Client: How does a binder cover hydrophobic side chains when charges of both signs lie right beside them? That is the problem at this site on a bacterial RelE/ParE family toxin from a type II toxin-antitoxin system.

The target: MKVEYHPAVEKELREIIKYYNGCAAGLGSDFLVEFEKQVASIISNPFLWVEIEKGVRRTLLRRFPYVIYFRIVNPGLLRITVVKHQRRHPRFGRR

The starting nanobody: QVQLQESGGGLVQAGGSLRLSCTYSGQIEDYIILGWFRQAPGKERETVATIRRSGGSTQYADAVKGRFTISRDNAKDTVYLEMNSLKPEDTAVYYCASSILLFGESNFKNWGQGTQVTVSS

Modelled complex:
């Protein structure tokens, strides 16, 4: 299964990593490791998470209060659309 | 922005070896991924190998496993591709590129100019 990211996700990740590195040394790297593990989990079985809107799915990170929004574009293509704090509204998931 | 410059390409006989180098500069974060890609004439560009700058985790295309080694020297902001047991089908322009996102060739947005590798039979 191929993975693509909405262009905004890179900027979102850089901001989150900067935020956590400001909280404690190495914490931004911990976030990135968990993000990558969760993306790998999505790749292994993207249907494990039910749709919250037509075509839109989401998953929570374990250690961090962040949500990954994604879509199954077709049987061979997964799109990561948003990474955001869980208390922000889900409209960004439509990307 | 990350700027990348490849070097070390050339002509070599089948069974031979080459070492490619890629120096990078600009806004270098510890967690960037550096990658080698190649494009043969008339073919789509393909991933050869990637390495995460922090921690050094690697991935390889099946076609090069056991023959090519990606490595890094963070003190010199340089990534290497050691190519052994070269075959004519390895003939291509080799590109160095960077991203912060794992899982997705299309997410590599900073590219070098490329270096030609030609393997004669």
């Amino acid at each position: 299964m191929k993975v693509e990211y909405h262009p905004a996700v890179e900027k979102e990740l850089r901001e989150i990593i900067k935020y956590y590195n400001g909280c404690a040394a190495g914490l931004g790297s911990d976030f990135l490791v968990e993000f990558e593990k969760q993306v790998a989990s999505i790749i292994s079985n993207p249907f494990l998470w039910v749709e919250i809107e037509k075509g839109v799915r989401r998953t929570l990170l374990r250690r961090f209060p962040y949500v990954i929004y994604f879509r199954i574009v077709n049987p061979g293509l997964l799109r990561i659309t948003v990474v955001k704090h869980q208390r922000r509204h889900p409209r960004f998931g439509r990307r | 922005q990350v700027q990348l410059q490849e070097s070390g390409g050339g002509l070599v006989q089948a069974g031979g070896s080459l070492r490619l180098s890629c120096t990078y500069s600009g806004q270098i974060e510890d967690y960037i991924i550096l990658g080698w890609f190649r494009q043969a004439p008339g073919k789509e560009r393909e991933t050869v190998a990637t390495i995460r700058r922090s921690g050094g985790s690697t991935q390889y295309a099946d076609a090069v496993k056991g023959r090519f080694t990606i490595s890094r020297d963070n003190a010199k902001d340089t990534v290497y591709l050691e190519m052994n047991s070269l075959k004519p089908e390895d003939t291509a322009v080799y590109y160095c590129a960077s991203s912060i996102l794992l899982f997705g060739e299309s997410n590599f947005k900073n590219w070098g100019q490329g270096t030609q590798v030609t393997v004669s039979s």

Consultant: Every structure and outcome here is predicted rather than measured. Numbering runs sequentially along each chain, with no antibody scheme. At the start, binder CDR3 residues I100, L101, L102 and F103 lie across the target's helices and a strand. Binder Y31 rests on a helical patch, while binder E29 and R52 form salt bridges with target R14 and E36, respectively.

Client: Judge Y31→V in CDR1: does binding drop?

Consultant: Yes, it is predicted to drop. Tyrosine covers target I17 and L32, whereas the valine candidate has no reliable placement. A short, branched side chain probably cannot span that patch. The starting design remains our baseline, the best so far.

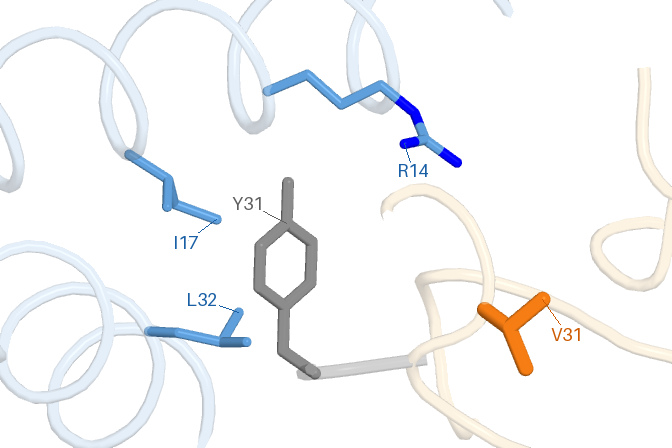
Y31→V is overlaid on the earlier pose, with the old side chain gray, the new one orange, and target R14, I17 and L32 blue. The close-ups each come from a single predicted structure, whose polar contacts are dashed; the description keeps to bonds found in a majority of the models.

Client: Should E29→Y, also in CDR1, be considered a downgrade?

Consultant: No, essentially a lateral move in the prediction. The salt bridge to target R14 gives way to packing against that arginine, which may compensate for the lost charge pairing. The baseline keeps glutamate.

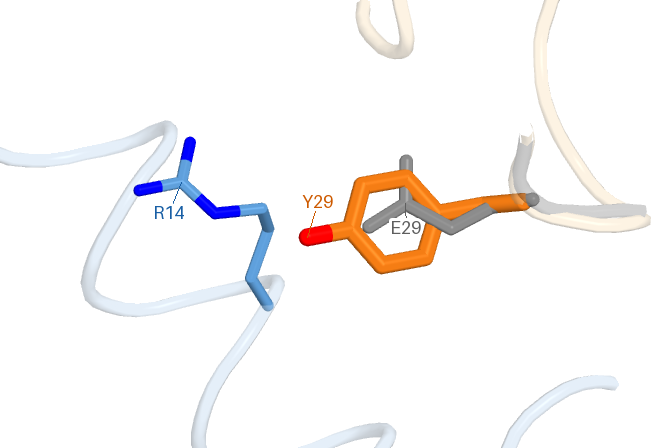
E29→Y is shown beside target R14.

Client: What would you anticipate from E29→N?

Consultant: A decline in predicted binding. Asparagine, shorter and neutral, loses the bridge to target R14 and finds no lasting replacement. This position seems to need some hold on the arginine, by charge or by ring.

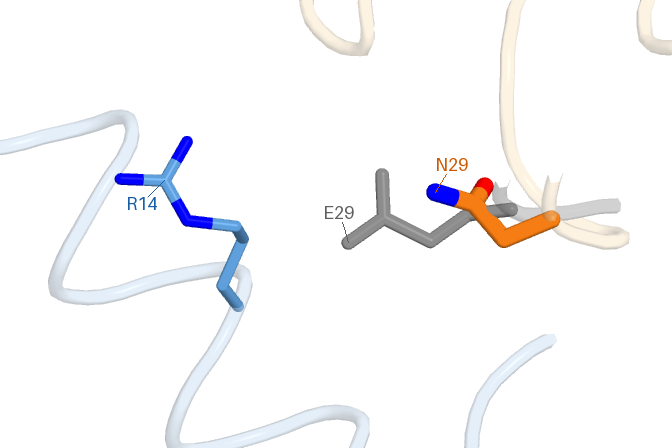
E29→N is shown with target R14.

Client: What does G104→Y in CDR3 do to binding?

Consultant: Decline, as modelled. Glycine only grazes target V3, while tyrosine lies against V3, E4 and Y5, and the nanobody shifts. Binder Y31 gains a hydrogen bond to target N21, but binder L101 loses its packing against target Y5, and binder L102 its backbone hydrogen bond there. The bulk may unseat the loop.

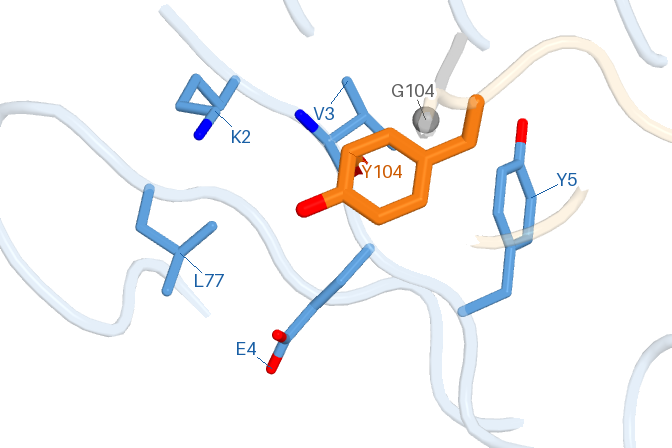
G104→Y appears with target K2, V3, E4, Y5 and L77.

Client: Judge I100→P in CDR3: does binding drop?

Consultant: No, predicted binding climbs sharply, and this candidate becomes the baseline. Isoleucine presses against target E10 and R14, which proline merely brushes. The pose shifts: binder L101 trades target Y5 for R14 and L32, and binder Y31 hydrogen-bonds to target N21. Binder L102 gives up target E36 and its backbone bond to target Y5. Those exchanges hardly explain so large a gain. Proline restricts the backbone, so it may hold the loop in a favorable shape.

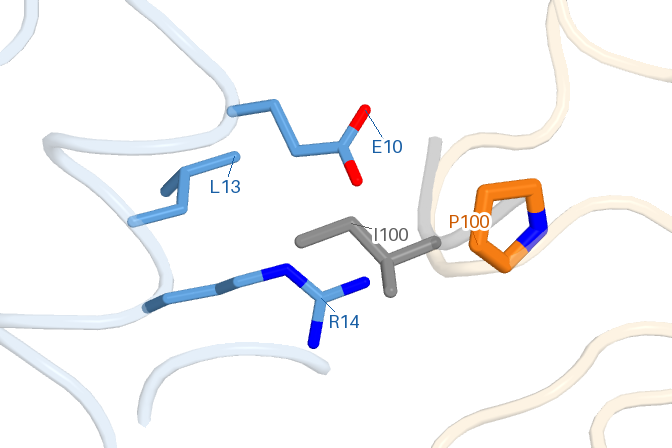
I100→P appears with target E10, L13 and R14.

Client: Is R52→L in CDR2 a downgrade from that baseline?

Consultant: Yes, a predicted downgrade. Leucine preserves the packing against target L32 but cannot form the salt bridge to E36. New contacts elsewhere, including binder S57 against target V33, apparently do not make up for the missing polar partner.

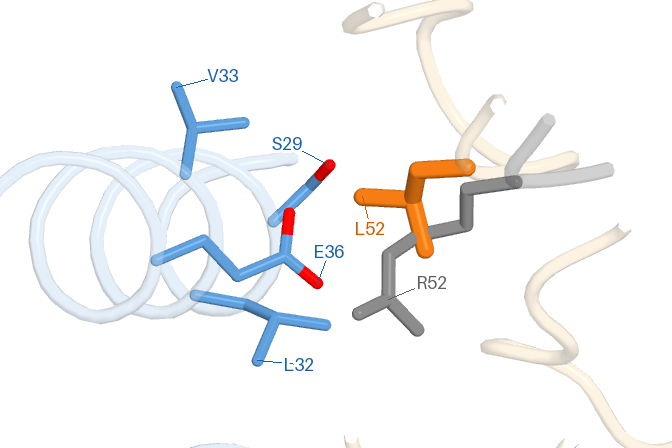
R52→L is drawn with target S29, L32, V33 and E36.

Client: What outcome would you anticipate for G104→L?

Consultant: A steep decline in computed binding. Leucine settles against target V3 and Y5, which glycine hardly reaches, while binder L102 loses target E10. Both larger residues add local contact and fare worse, suggesting that the loop needs glycine's small size or backbone freedom.

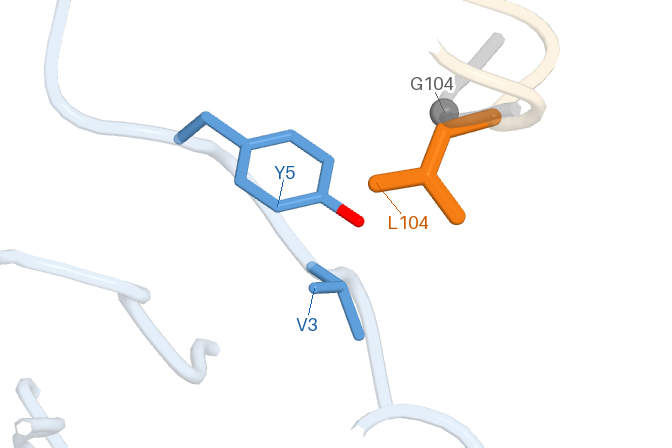
G104→L is drawn beside target V3 and Y5.

Client: Give me a verdict on the effect of R52→E.

Consultant: Decline, and the predicted fall is large. Arginine pairs with target E36, but with glutamate no dependable pose emerges. Repulsion between neighboring carboxylates is a likely cause.

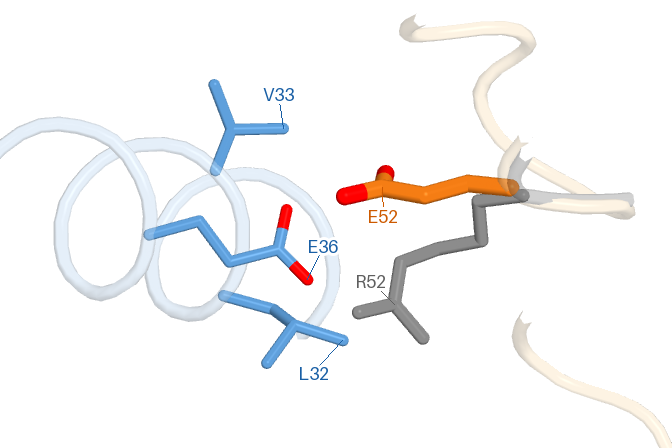
R52→E is overlaid on the earlier pose near target L32, V33 and E36.

Client: Does binding drop with L101→G in CDR3?

Consultant: Yes, it is expected to drop heavily. Leucine contacts target E10, L13, R14 and L32, whereas glycine only skims E10 and R14. The binder shifts, and although its D30 gains hydrogen bonds to target N21 and S29, its E29 loses the salt bridge and its Y31 loses target N21 and L32. Leucine seems to anchor the whole arrangement.

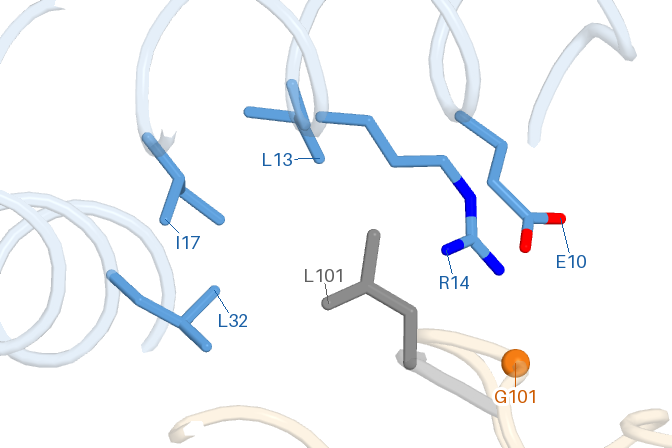
L101→G is shown among target E10, L13, R14, I17 and L32.

Client: Would L102→A, next along the loop, count as a downgrade?

Consultant: Yes, a severe one by prediction. Leucine sits against target Y5, E10 and L13, and the alanine candidate cannot be placed with confidence. A methyl group is presumably too small to fill that space.

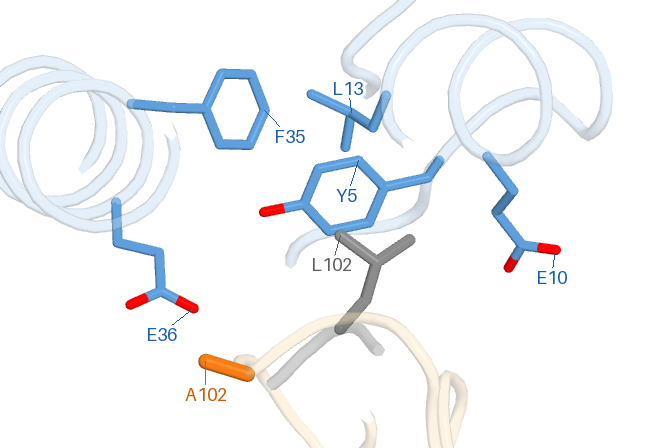
L102→A is overlaid on the earlier pose with target Y5, E10, L13, F35 and E36.

Client: If you tried P100→W, what would you expect?

Consultant: A large decline in modelled binding. Where proline lightly meets target E10 and R14, tryptophan covers both, plus L13 and I17. Its neighbors revert toward their starting contacts, with binder L101 leaving target R14 and L32 for Y5. Since proline beats both isoleucine and tryptophan, loop shape probably matters more here than contact area.

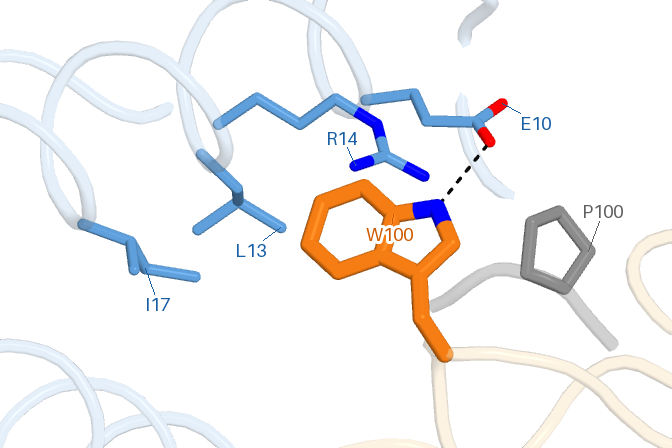
P100→W appears with target E10, L13, R14 and I17.

Client: Describe the binding consequence of Y31→W.

Consultant: None, or nearly none, is predicted. Tryptophan covers target I17, S29 and L32 as tyrosine does, without the hydrogen bond to N21. Either that bond contributes little or the broader ring offsets its loss. Tyrosine stays.

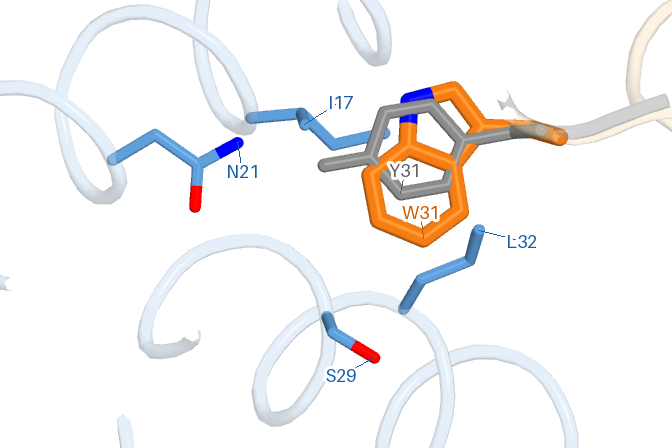
Y31→W is drawn with target I17, N21, S29 and L32.

Client: Judge Y31→H: does binding drop?

Consultant: Yes, computed binding drops. Histidine retains target S29 and L32 but loses I17 and the bond to N21, and binder L101 slips off target R14. Together with valine and tryptophan, this suggests that the patch prefers a large aromatic ring that reaches target I17.

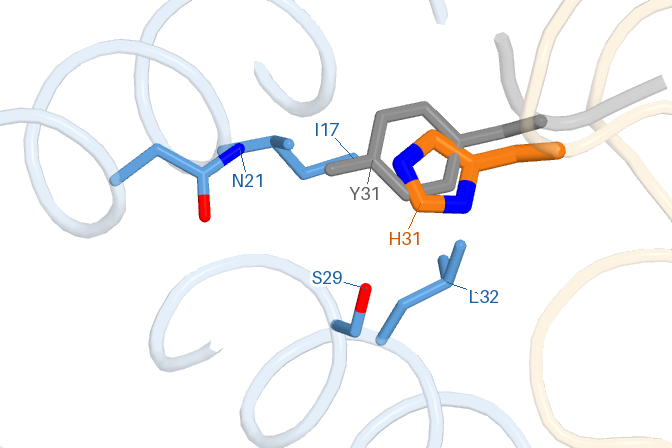
Y31→H is shown near target I17, N21, S29 and L32.

Client: Should R52→H be considered a downgrade?

Consultant: No, a predicted upgrade, and it joins P100 in the baseline. Histidine keeps contact with target L32 and replaces the salt bridge to E36 with a hydrogen bond and packing. Binder G56 and S57 also gain backbone hydrogen bonds, to target S29 and E36 respectively. A compact ring may let CDR2 approach more closely while still donating a hydrogen bond to the carboxylate, which leucine and charged glutamate cannot do.

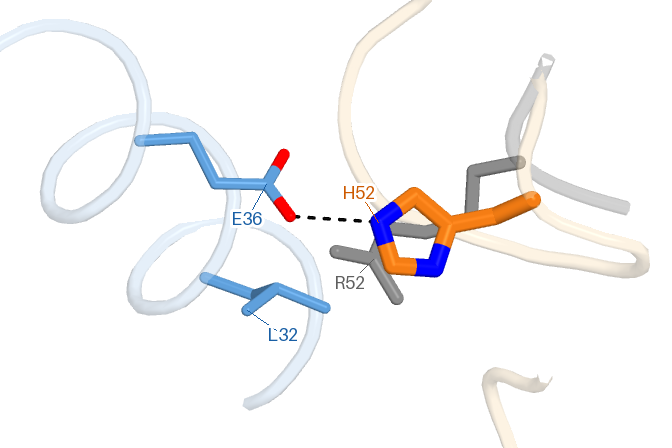
R52→H is shown beside target L32 and E36.

Client: What would you anticipate from F103→S in CDR3?

Consultant: A major decline in predicted binding. Phenylalanine nestles against target V3, E36 and V39, between strand and helix, while serine scarcely reaches E36. The backbone bonds involving binder G56 and S57 disappear, as does a salt bridge from binder framework E44 to target K2. The ring plausibly both buries hydrophobic surface and steadies the nanobody.

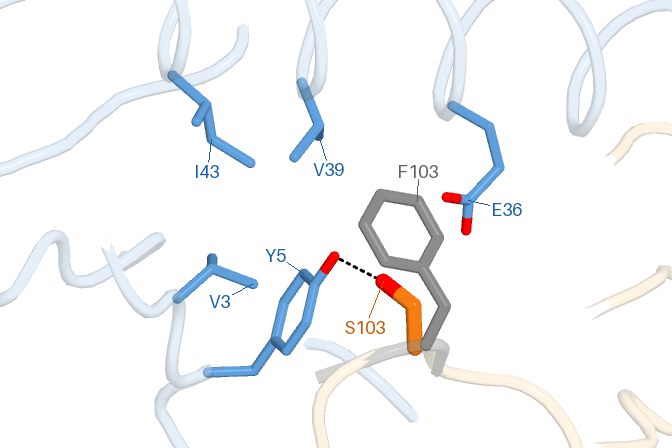
F103→S appears with target V3, Y5, E36, V39 and I43.

Client: And L101→D?

Consultant: Decline, predicted to be steep. Leucine lies among target E10, L13, R14 and L32, but aspartate yields no trustworthy pose. Despite the nearby arginine, burying a carboxylate beside leucines and a glutamate is probably costly. As with glycine, the hydrophobic bulk is gone.

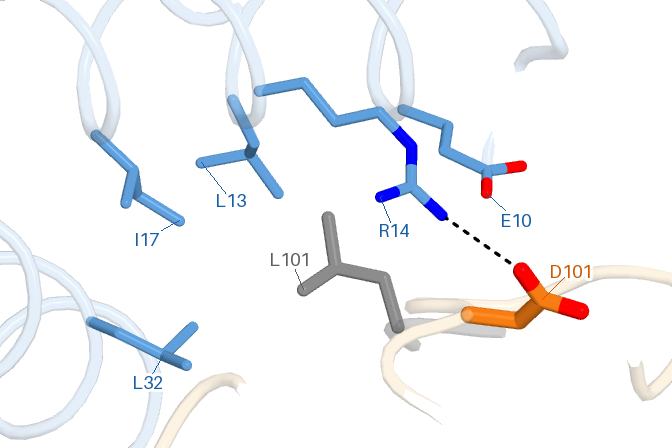
L101→D is overlaid on the earlier pose among target E10, L13, R14, I17 and L32.

Client: Which design comes out best overall?

Consultant: R52→H/I100→P, with a confidently modelled interface and far better predicted binding than the start.

Its sequence: QVQLQESGGGLVQAGGSLRLSCTYSGQIEDYIILGWFRQAPGKERETVATIHRSGGSTQYADAVKGRFTISRDNAKDTVYLEMNSLKPEDTAVYYCASSPLLFGESNFKNWGQGTQVTVSS

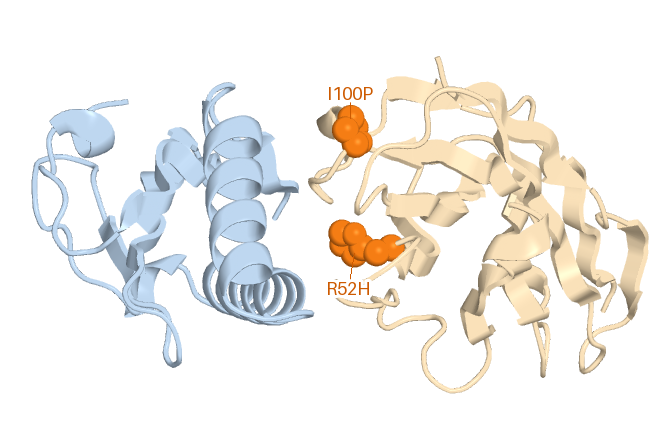
The final complex shows the target in pale blue and the binder in pale orange, with the R52→H/I100→P side chains as orange spheres.

Client: So what does this target want from a binder?

Consultant: The predictions favor a hydrophobic CDR3 core of binder L101, L102 and F103, flanked by proline at 100 and glycine at 104, which probably shape the loop. Around it, they favor tyrosine or tryptophan at binder 31 over target I17 and L32, glutamate or tyrosine at binder 29 against target R14, and a hydrogen-bond donor at binder 52 for target E36, with histidine ahead of arginine.

They disfavor shrinking the core residues or the ring at binder 31, placing acids at binder 52 or 101, and adding bulk at binder 100 or 104, even when that bulk touches more of the target.